The target is a bacterial EndoU nuclease domain-containing protein from Orbaceae.

Target sequence: MDSKIRDPNIRVDKWIGDADVNGVQKGYISVRDPATGKWYKKEAETMFFPEHWSKRQTEMEIKSAFKNSKPHPQYKERWQGTSFSGLKMEGYYKKPNGTGATAWPMYKGNDK

Starting antibody Fv, numbered sequentially along each chain: VH: QVQLQESGPGLVKPSETLSLTCTVSGFSVSNNSWHWVRQAPGKGLEWLGVIRRNGRTKYNTPFTSRLTISVDTSKNQFSLKLSSVTAADTAVYYCARQDRDALDHWGQGTLVTVSS VL: EIVLTQSPDFQSVTPKEKVTITCRASQSVFPYLHWYQQKPDQSPKLLIKHASALYSGIPSRFSGSGSGTDFTLTINSLEAEDAATYYCQQGLVSPLTFGQGTKLEIK

Modelled complex:
């Protein structure tokens, strides 16, 4: 199985806890500035889709979650949805400049 | 509705410790990272540090030896202590909630004056 | 440390005009660039996160764009209530840093 293709400008420094029942992980990463080649530790946590999902599956799961999505009840700039495989996700509605929606998985989103 | 409110003495003598508390309402302090930011009169915003939900802290470089941020989950509060203050530490101090990587909720701010 | 440089430092503007404020980062921070509004004697208020995502409750006359090191906040039709100081902030790496601010006044 080809592991999910990581952006060459991103690496995981440390995982936070275990993967949840759906395989969602969270961790701290470093980001490389492509102009200088230097690595910088990203301050905020980063959520990862299940490791066994290919890039294509990840894209299809995100598309399915967004197709059935609803606005976040508290944050109007966010959407929430559930993918074909039952994985709960959130993301931003990318705004009028034409960029598409973003997505991240909900860690322990099926808990309770 | 998340609300943050700073509290603490408004006047601190030089060389003493500035101590502030941020009380969080409508949201559990355990669920997020929390920040302190200050603003000297007429100046811009200066990030002081963060306490993450796992209790780990990061401080801005000039403050690493003087700054302590802590959390009290039983009172739903987090706190700032800045030791050995000088007049340069006179500022409005804000607490803020991190949502993802932005600061989406801020307290009203409290002015702390350091005066000999 | 990532330095954010805003331009202009100060601008006097007429209501209904389009206002553009820029923020340049000393290294790539995209998309982890956020904009805040601070009215006199008030705390900062989040306007835009991740360069272009308008925060909940913020009027649609505000917009953001940018990539890499260059970011722009736009107010398409200025209202009198928009008189404030505006800050960009990078959320990518510690220490988190703010631009020096851009003060907008009503002419």
């Amino acid at each position: 199985m080809d592991s999910k293709i990581r952006d060459p400008n991103i690496r995981v420094d440390k995982w936070i806890g275990d993967a949840d029942v759906n395989g969602v992980q969270k961790g701290y990463i470093s980001v490389r500035d492509p102009a200088t080649g230097k690595w910088y530790k990203k301050e905020a946590e980063t959520m990862f889709f299940p490791e066994h999902w290919s890039k294509r599956q990840t894209e299809m799961e995100i598309k399915s979650a967004f197709k059935n999505s609803k606005p976040h009840p508290q944050y109007k700039e966010r959407w929430q949805g559930t993918s074909f495989s039952g994985l709960k996700m959130e993301g931003y509605y990318k705004k009028p400049n034409g960029t598409g929606a973003t997505a991240w998985p909900m860690y322990k989103g099926n808990d309770k | 509705q998340v609300q943050l409110q700073e509290s603490g003495p408004g006047l601190v003598k030089p060389s003493e410790t500035l101590s502030l508390t941020c009380t969080v309402s409508g949201f559990s302090v355990s669920n997020n990272s929390w920040h302190w930011v200050r603003q000297a009169p007429g100046k811009g915003l200066e990030w002081l540090g963060v306490i993450r939900r796992n209790g780990r802290t990061k401080y801005n470089t000039p403050f690493t030896s003087r700054l302590t941020i802590s959390v009290d989950t039983s009172k739903n509060q987090f706190s700032l202590k800045l030791s050995s203050v000088t007049a340069a530490d006179t500022a409005v101090y804000y607490c803020a909630r991190q949502d993802r990587d932005a600061l989406d909720h801020w307290g009203q701010g409290t002015l702390v004056t350091v005066s000999s | 440390e990532i330095v954010l440089t805003q331009s202009p430092d100060f601008q006097s503007v007429t209501p209904k005009e389009k206002v553009t404020i820029t923020c340049r980062a000393s290294q790539s921070v995209f998309p982890y660039l956020h904009w805040y509004q601070q009215k006199p004697d008030q705390s900062p208020k989040l306007l835009i996160k991740h360069a272009s995502a308008l925060y909940s409750g913020i009027p649609s006359r505000f917009s953001g764009s940018g990539s890499g090191t260059d970011f722009t906040l736009t107010i398409n039709s200025l209202e009198a209530e928009d008189a404030a100081t505006y800050y960009c902030q990078q959320g990518l790496v510690s220490p988190l840093t703010f631009g020096q601010g851009t003060k907008l006044e009503i002419k």

All structures and outcomes here come from computational prediction, and none is measured in an assay.

## Heavy D101Y

Heavy D101, in CDR-H3, only grazes target A44. The model says D101Y greatly weakens the interface, so the starting design remains the running best. The variant has no reliable placement on the target, but a plausible reason is that the ring needs more room than the aspartate leaves.

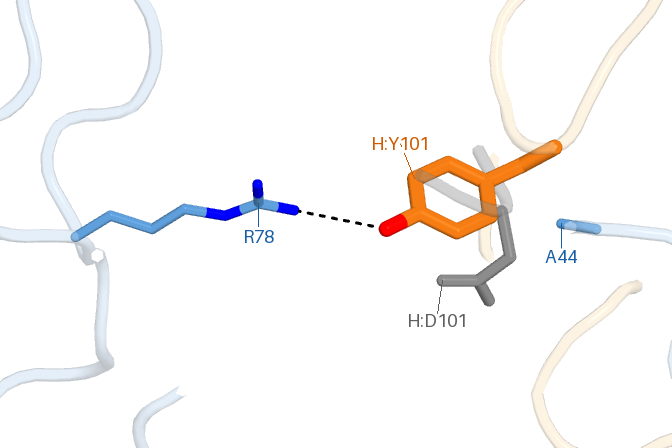
Heavy D101Y beside target A44 and R78, with the old side chain gray, the new one orange and target residues blue. Each close-up shows one of several predicted models, with close polar atoms joined by dashes; the text follows the consensus of the predictions, so the two can differ.

## Light S56L

Light S56, in CDR-L2, hydrogen-bonds through its backbone to target E77. When S56L is introduced, the predicted complex is weaker. Its geometry is uncertain, but leucine keeps the same backbone groups, so I suspect the added bulk or the missing hydroxyl.

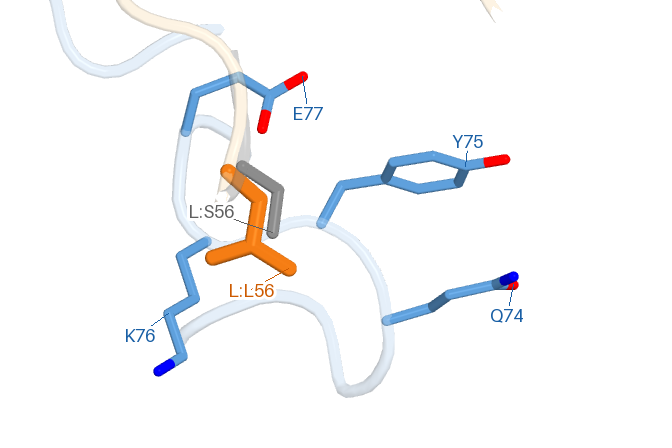
Light S56L laid onto the earlier design's pose, with target Q74, Y75, K76 and E77.

## Heavy R52Y

Heavy R52, in CDR-H2, lies against target Y28 and forms a salt bridge with target E43. My guess from the model is that R52Y weakens binding. No dependable pose emerges. Tyrosine could in principle stack with the target's ring, but it cannot replace the positive charge.

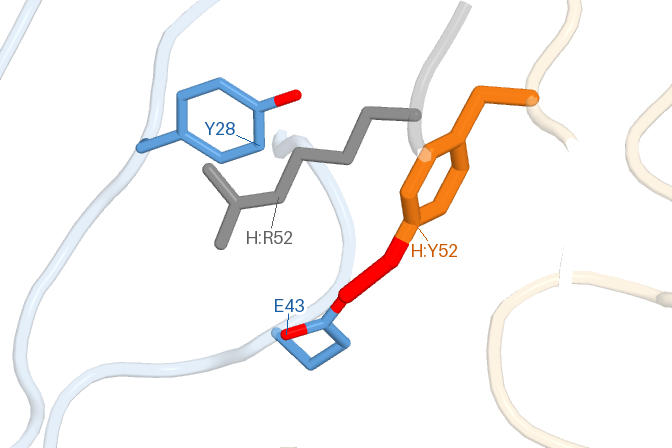
Heavy R52Y with target Y28 and E43.

## Light G91M

Light G91, in CDR-L3, makes marginal contact with target E43. Against the target, the G91M variant is predicted to perform far worse than the running best. The model cannot settle on a binding arrangement, perhaps because a long side chain crowds a spot that suits glycine.

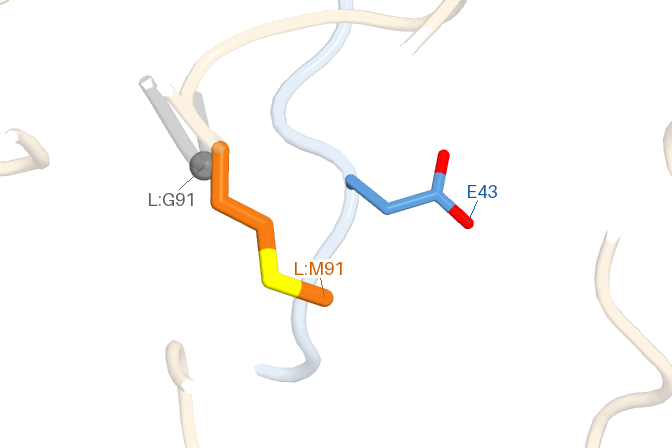
Light G91M next to target E43.

## Heavy R100W

Heavy R100, in CDR-H3, rests against target W104. R100W is predicted to weaken binding. The new contacts are too uncertain to read. Arginine can make a cation-pi interaction with an aromatic ring, and a bulky, neutral tryptophan may be a poor substitute.

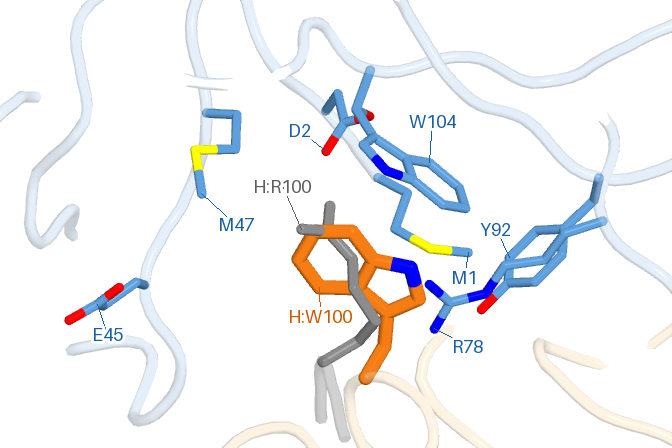
Heavy R100W among target residues including R78, Y92 and W104.

## Heavy R100E

R100E reverses the charge of the same heavy arginine beside target W104. Checked in silico, it looks like a large downgrade, with no trustworthy pose. Both replacements remove the positive charge, and glutamate may cost more because an acid pairs poorly with an electron-rich ring face.

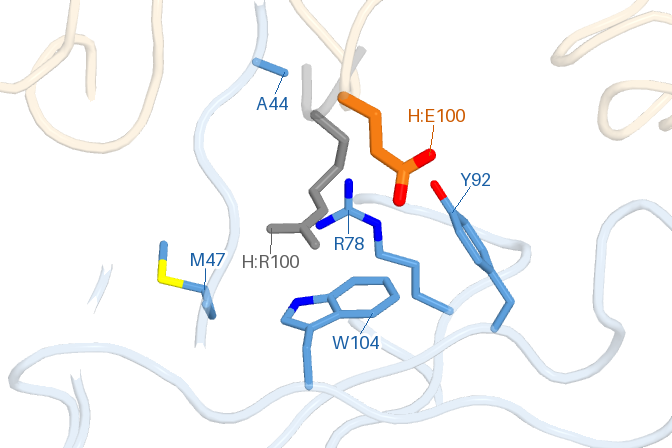
Heavy R100E with target A44, M47, R78, Y92 and W104.

## Light V93Y

Light V93, in CDR-L3, sits against target Y40. The model says V93Y weakens the interface. It leaves the tyrosine's contacts unresolved, so I can only infer that compact valine fits here better than a second ring.

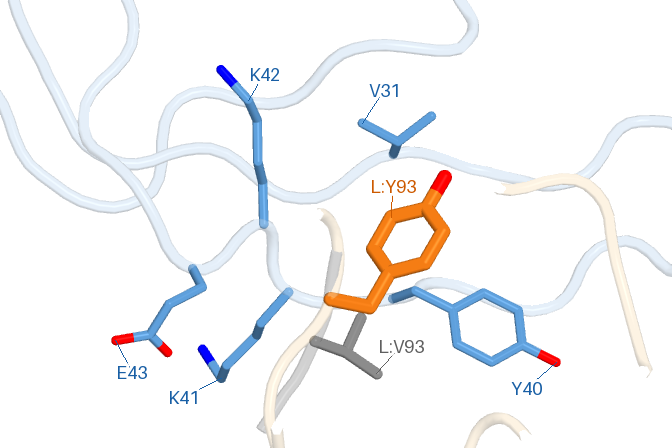
Light V93Y with target V31, Y40, K41, K42 and E43.

## Heavy R52I

R52I puts a branched hydrocarbon in place of the heavy arginine that contacts target Y28 and E43. When it is introduced, the modelled complex is weaker, and its arrangement is unclear. Neither isoleucine nor tyrosine can form the salt bridge, which suggests that nonpolar contact alone is not enough here.

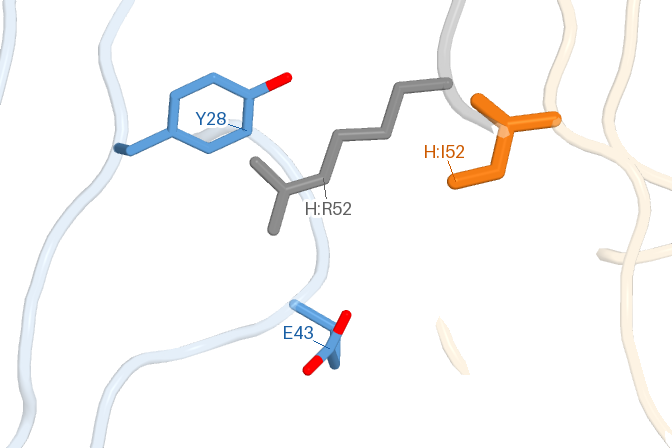
Heavy R52I with target Y28 and E43.

## Light A53I

Light A53, in CDR-L2, touches target Y92. Going by the prediction, my guess is that A53I strengthens binding, and it becomes part of the running best. Isoleucine keeps the Y92 contact and reaches target E77, while light S56 gains contact with target Y75. The larger hydrophobic side chain probably fills space that alanine leaves open.

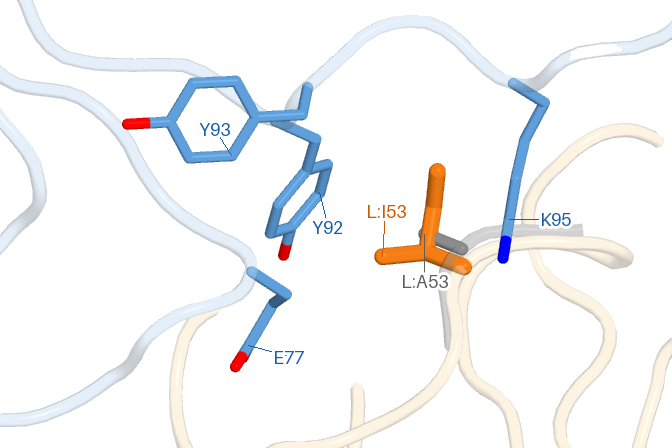
Light A53I with target E77, Y92, Y93 and K95.

## Light G91K

On the A53I background, G91K replaces the light glycine that brushes target E43. This variant is predicted to perform worse than the running best.

The lysine lies against E43 with no salt bridge evident. Light S94 loses its hydrogen bond to that glutamate, and light S52 loses contact with target K95. As with methionine, a long side chain seems to disturb the fit, even with an opposite charge next door.

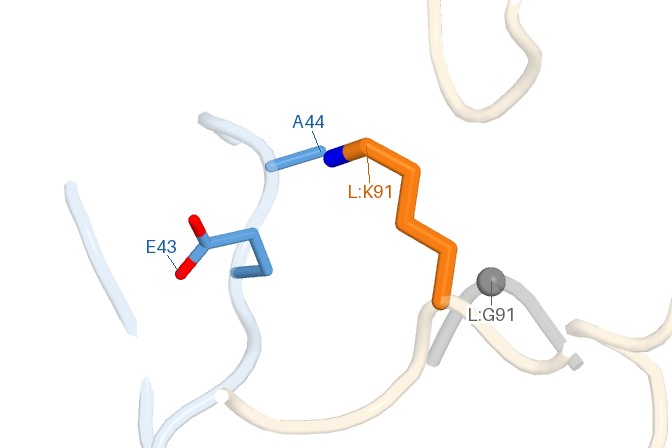
Light G91K with target E43 and A44.

## Light P31S

Light P31, in CDR-L1, has no consistent contact with the target. P31S is predicted to strengthen binding greatly, and it joins A53I in the running best.

Serine makes no consistent contact either. However, light F30 gains contact with target V31, light Q27 hydrogen-bonds to target K38, and heavy H105 hydrogen-bonds to target Y75, while light S52 loses its contact with target K95. The benefit looks indirect: removing proline's backbone restriction may let the loop, and the Fv as a whole, sit better.

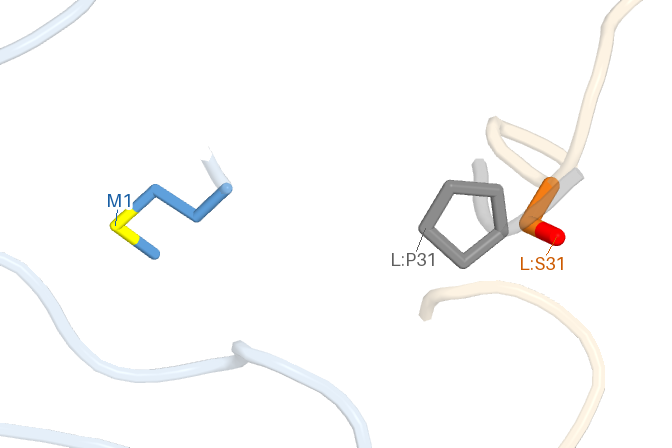
Light P31S with target M1.

## Light S56V

In the running best, light S56 touches target Y75, hydrogen-bonds to the backbone of target K76, and bonds through its own backbone to target E77. Checked in silico, S56V looks like a large downgrade.

Valine only leans on K76, with neither hydrogen bond. The bonds from heavy H105 to target Y75 and light Q27 to target K38 also go. Heavy D99 approaches the like-charged target E77, although heavy R56 moves clear of target K14. The small hydroxyl side chain probably helps hold this target loop in register.

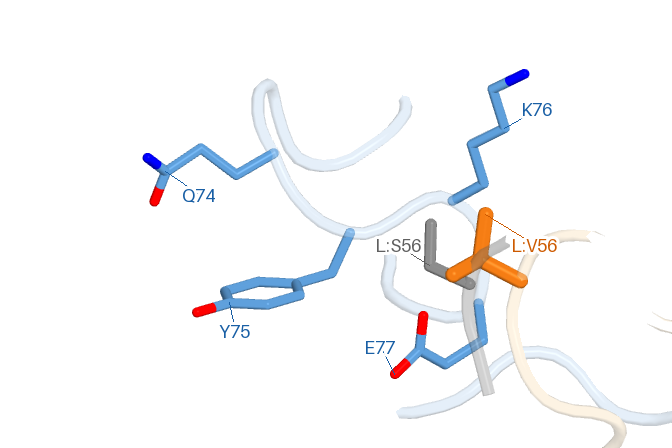
Light S56V with target Q74, Y75, K76 and E77.

## Light S56R

S56R puts a long, charged side chain in place of the light serine that contacts target Y75, K76 and E77. The model says it greatly weakens the interface.

Arginine keeps the Y75 contact but loses the serine's hydrogen bonds, and heavy H105 no longer bonds to target Y75. A new salt bridge between heavy R100 and target D2 does not compensate. Taken with leucine and valine, this suggests a need for a small residue that hydrogen-bonds at close range.

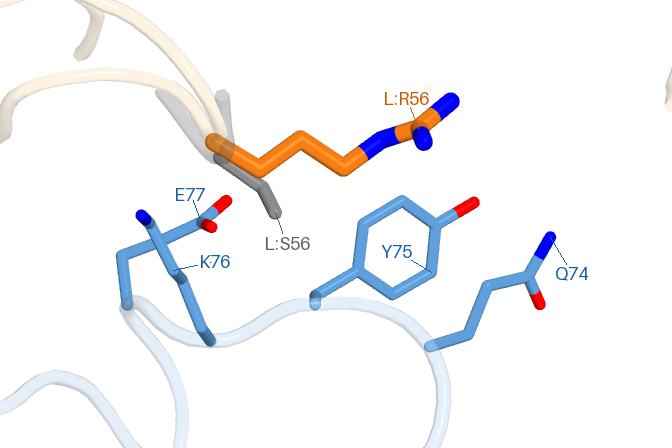
Light S56R with target Q74, Y75, K76 and E77.

## Light L92Q

Light L92, in CDR-L3, nestles against target Y40 and K42 and shares a backbone-to-backbone hydrogen bond with target E43. When L92Q is introduced, the predicted complex is much weaker.

The backbone bond survives, but the packing disappears, as do the hydrogen bonds from light Q27 to target K38 and Y40. Polar glutamine is probably a poorer match for a tyrosine ring and the hydrocarbon stem of a lysine.

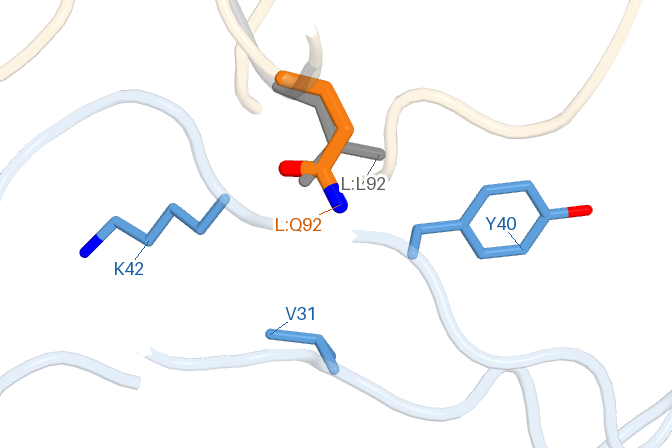
Light L92Q with target V31, Y40 and K42.

## Heavy N54T

Heavy N54, in CDR-H2, has no persistent partner on the target. My guess from the model is that N54T strengthens binding, and it is carried forward with light A53I and P31S. Threonine just skims target I16 and Y28. Its methyl group may suit those hydrophobic neighbours, but such faint contacts do not fully explain the gain.

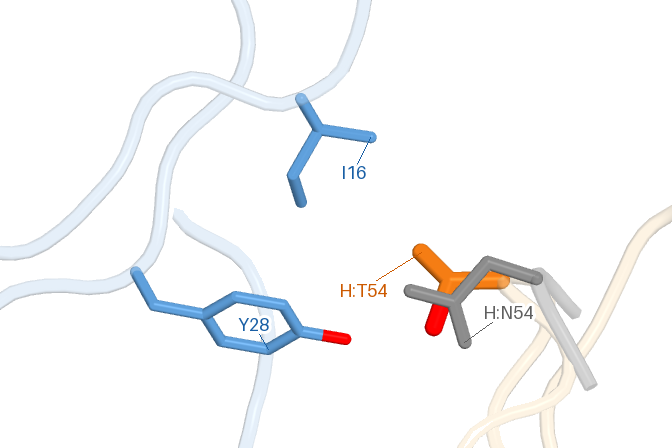
Heavy N54T with target I16 and Y28.

## Light F30E

Light F30, in CDR-L1, lies across target V31, R32, D33 and Y40. The F30E variant is predicted to perform worse than the running best.

Glutamate trades that broad contact for a hydrogen bond to Y40, and light Q27 loses its bond to target K38. Heavy T54 settles against target I16 and light H50 against target P96, but these gains apparently cannot replace the ring's flat surface.

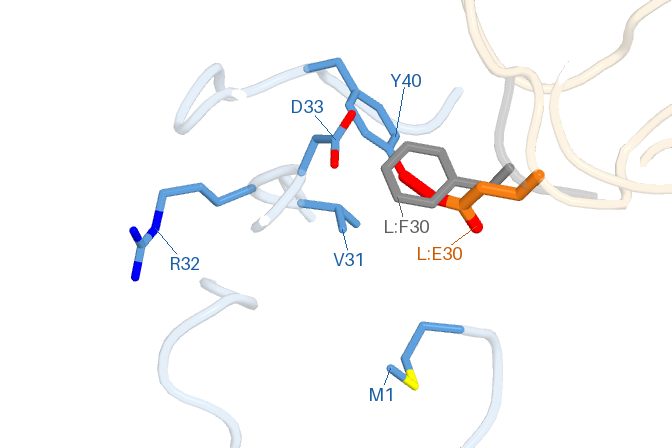
Light F30E with target M1, V31, R32, D33 and Y40.

## What the predictions favor

The best design overall carries light A53I, light P31S and heavy N54T. It is predicted to bind far better than the start, with a confidently modelled interface.

Final sequence: VH: QVQLQESGPGLVKPSETLSLTCTVSGFSVSNNSWHWVRQAPGKGLEWLGVIRRTGRTKYNTPFTSRLTISVDTSKNQFSLKLSSVTAADTAVYYCARQDRDALDHWGQGTLVTVSS VL: EIVLTQSPDFQSVTPKEKVTITCRASQSVFSYLHWYQQKPDQSPKLLIKHASILYSGIPSRFSGSGSGTDFTLTINSLEAEDAATYYCQQGLVSPLTFGQGTKLEIK

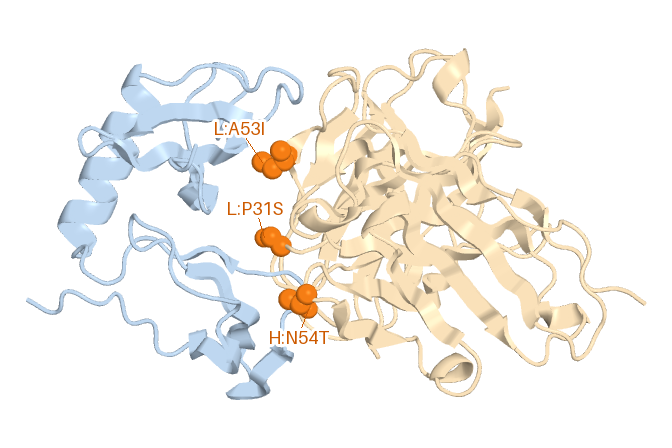
The whole final complex, with the target pale blue, the binder pale orange and side chains that differ from the start as orange spheres.

The predictions favor arginine at heavy 52, against target Y28 and E43, and at heavy 100, against target W104. Salt bridges from heavy R53, K58 and D99 to target E45, E43 and R78, respectively, and from light K49 to target E77, also appear, though no variant tests them.

Around target Y40, the preference is for nonpolar contact: an aromatic ring at light 30, leucine at light 92 and compact valine at light 93. In CDR-L2, the model favors isoleucine at light 53 against target Y92, and a small, hydrogen-bonding serine at light 56 beside target Y75 to E77. Positions with little direct contact matter too, with serine preferred over proline at light 31 and threonine over asparagine at heavy 54.

The predictions argue against added bulk at light 56, 91 and 93 or heavy 101, against polar replacements at light 30 and 92, and against giving up the positive charge at heavy 52 or 100.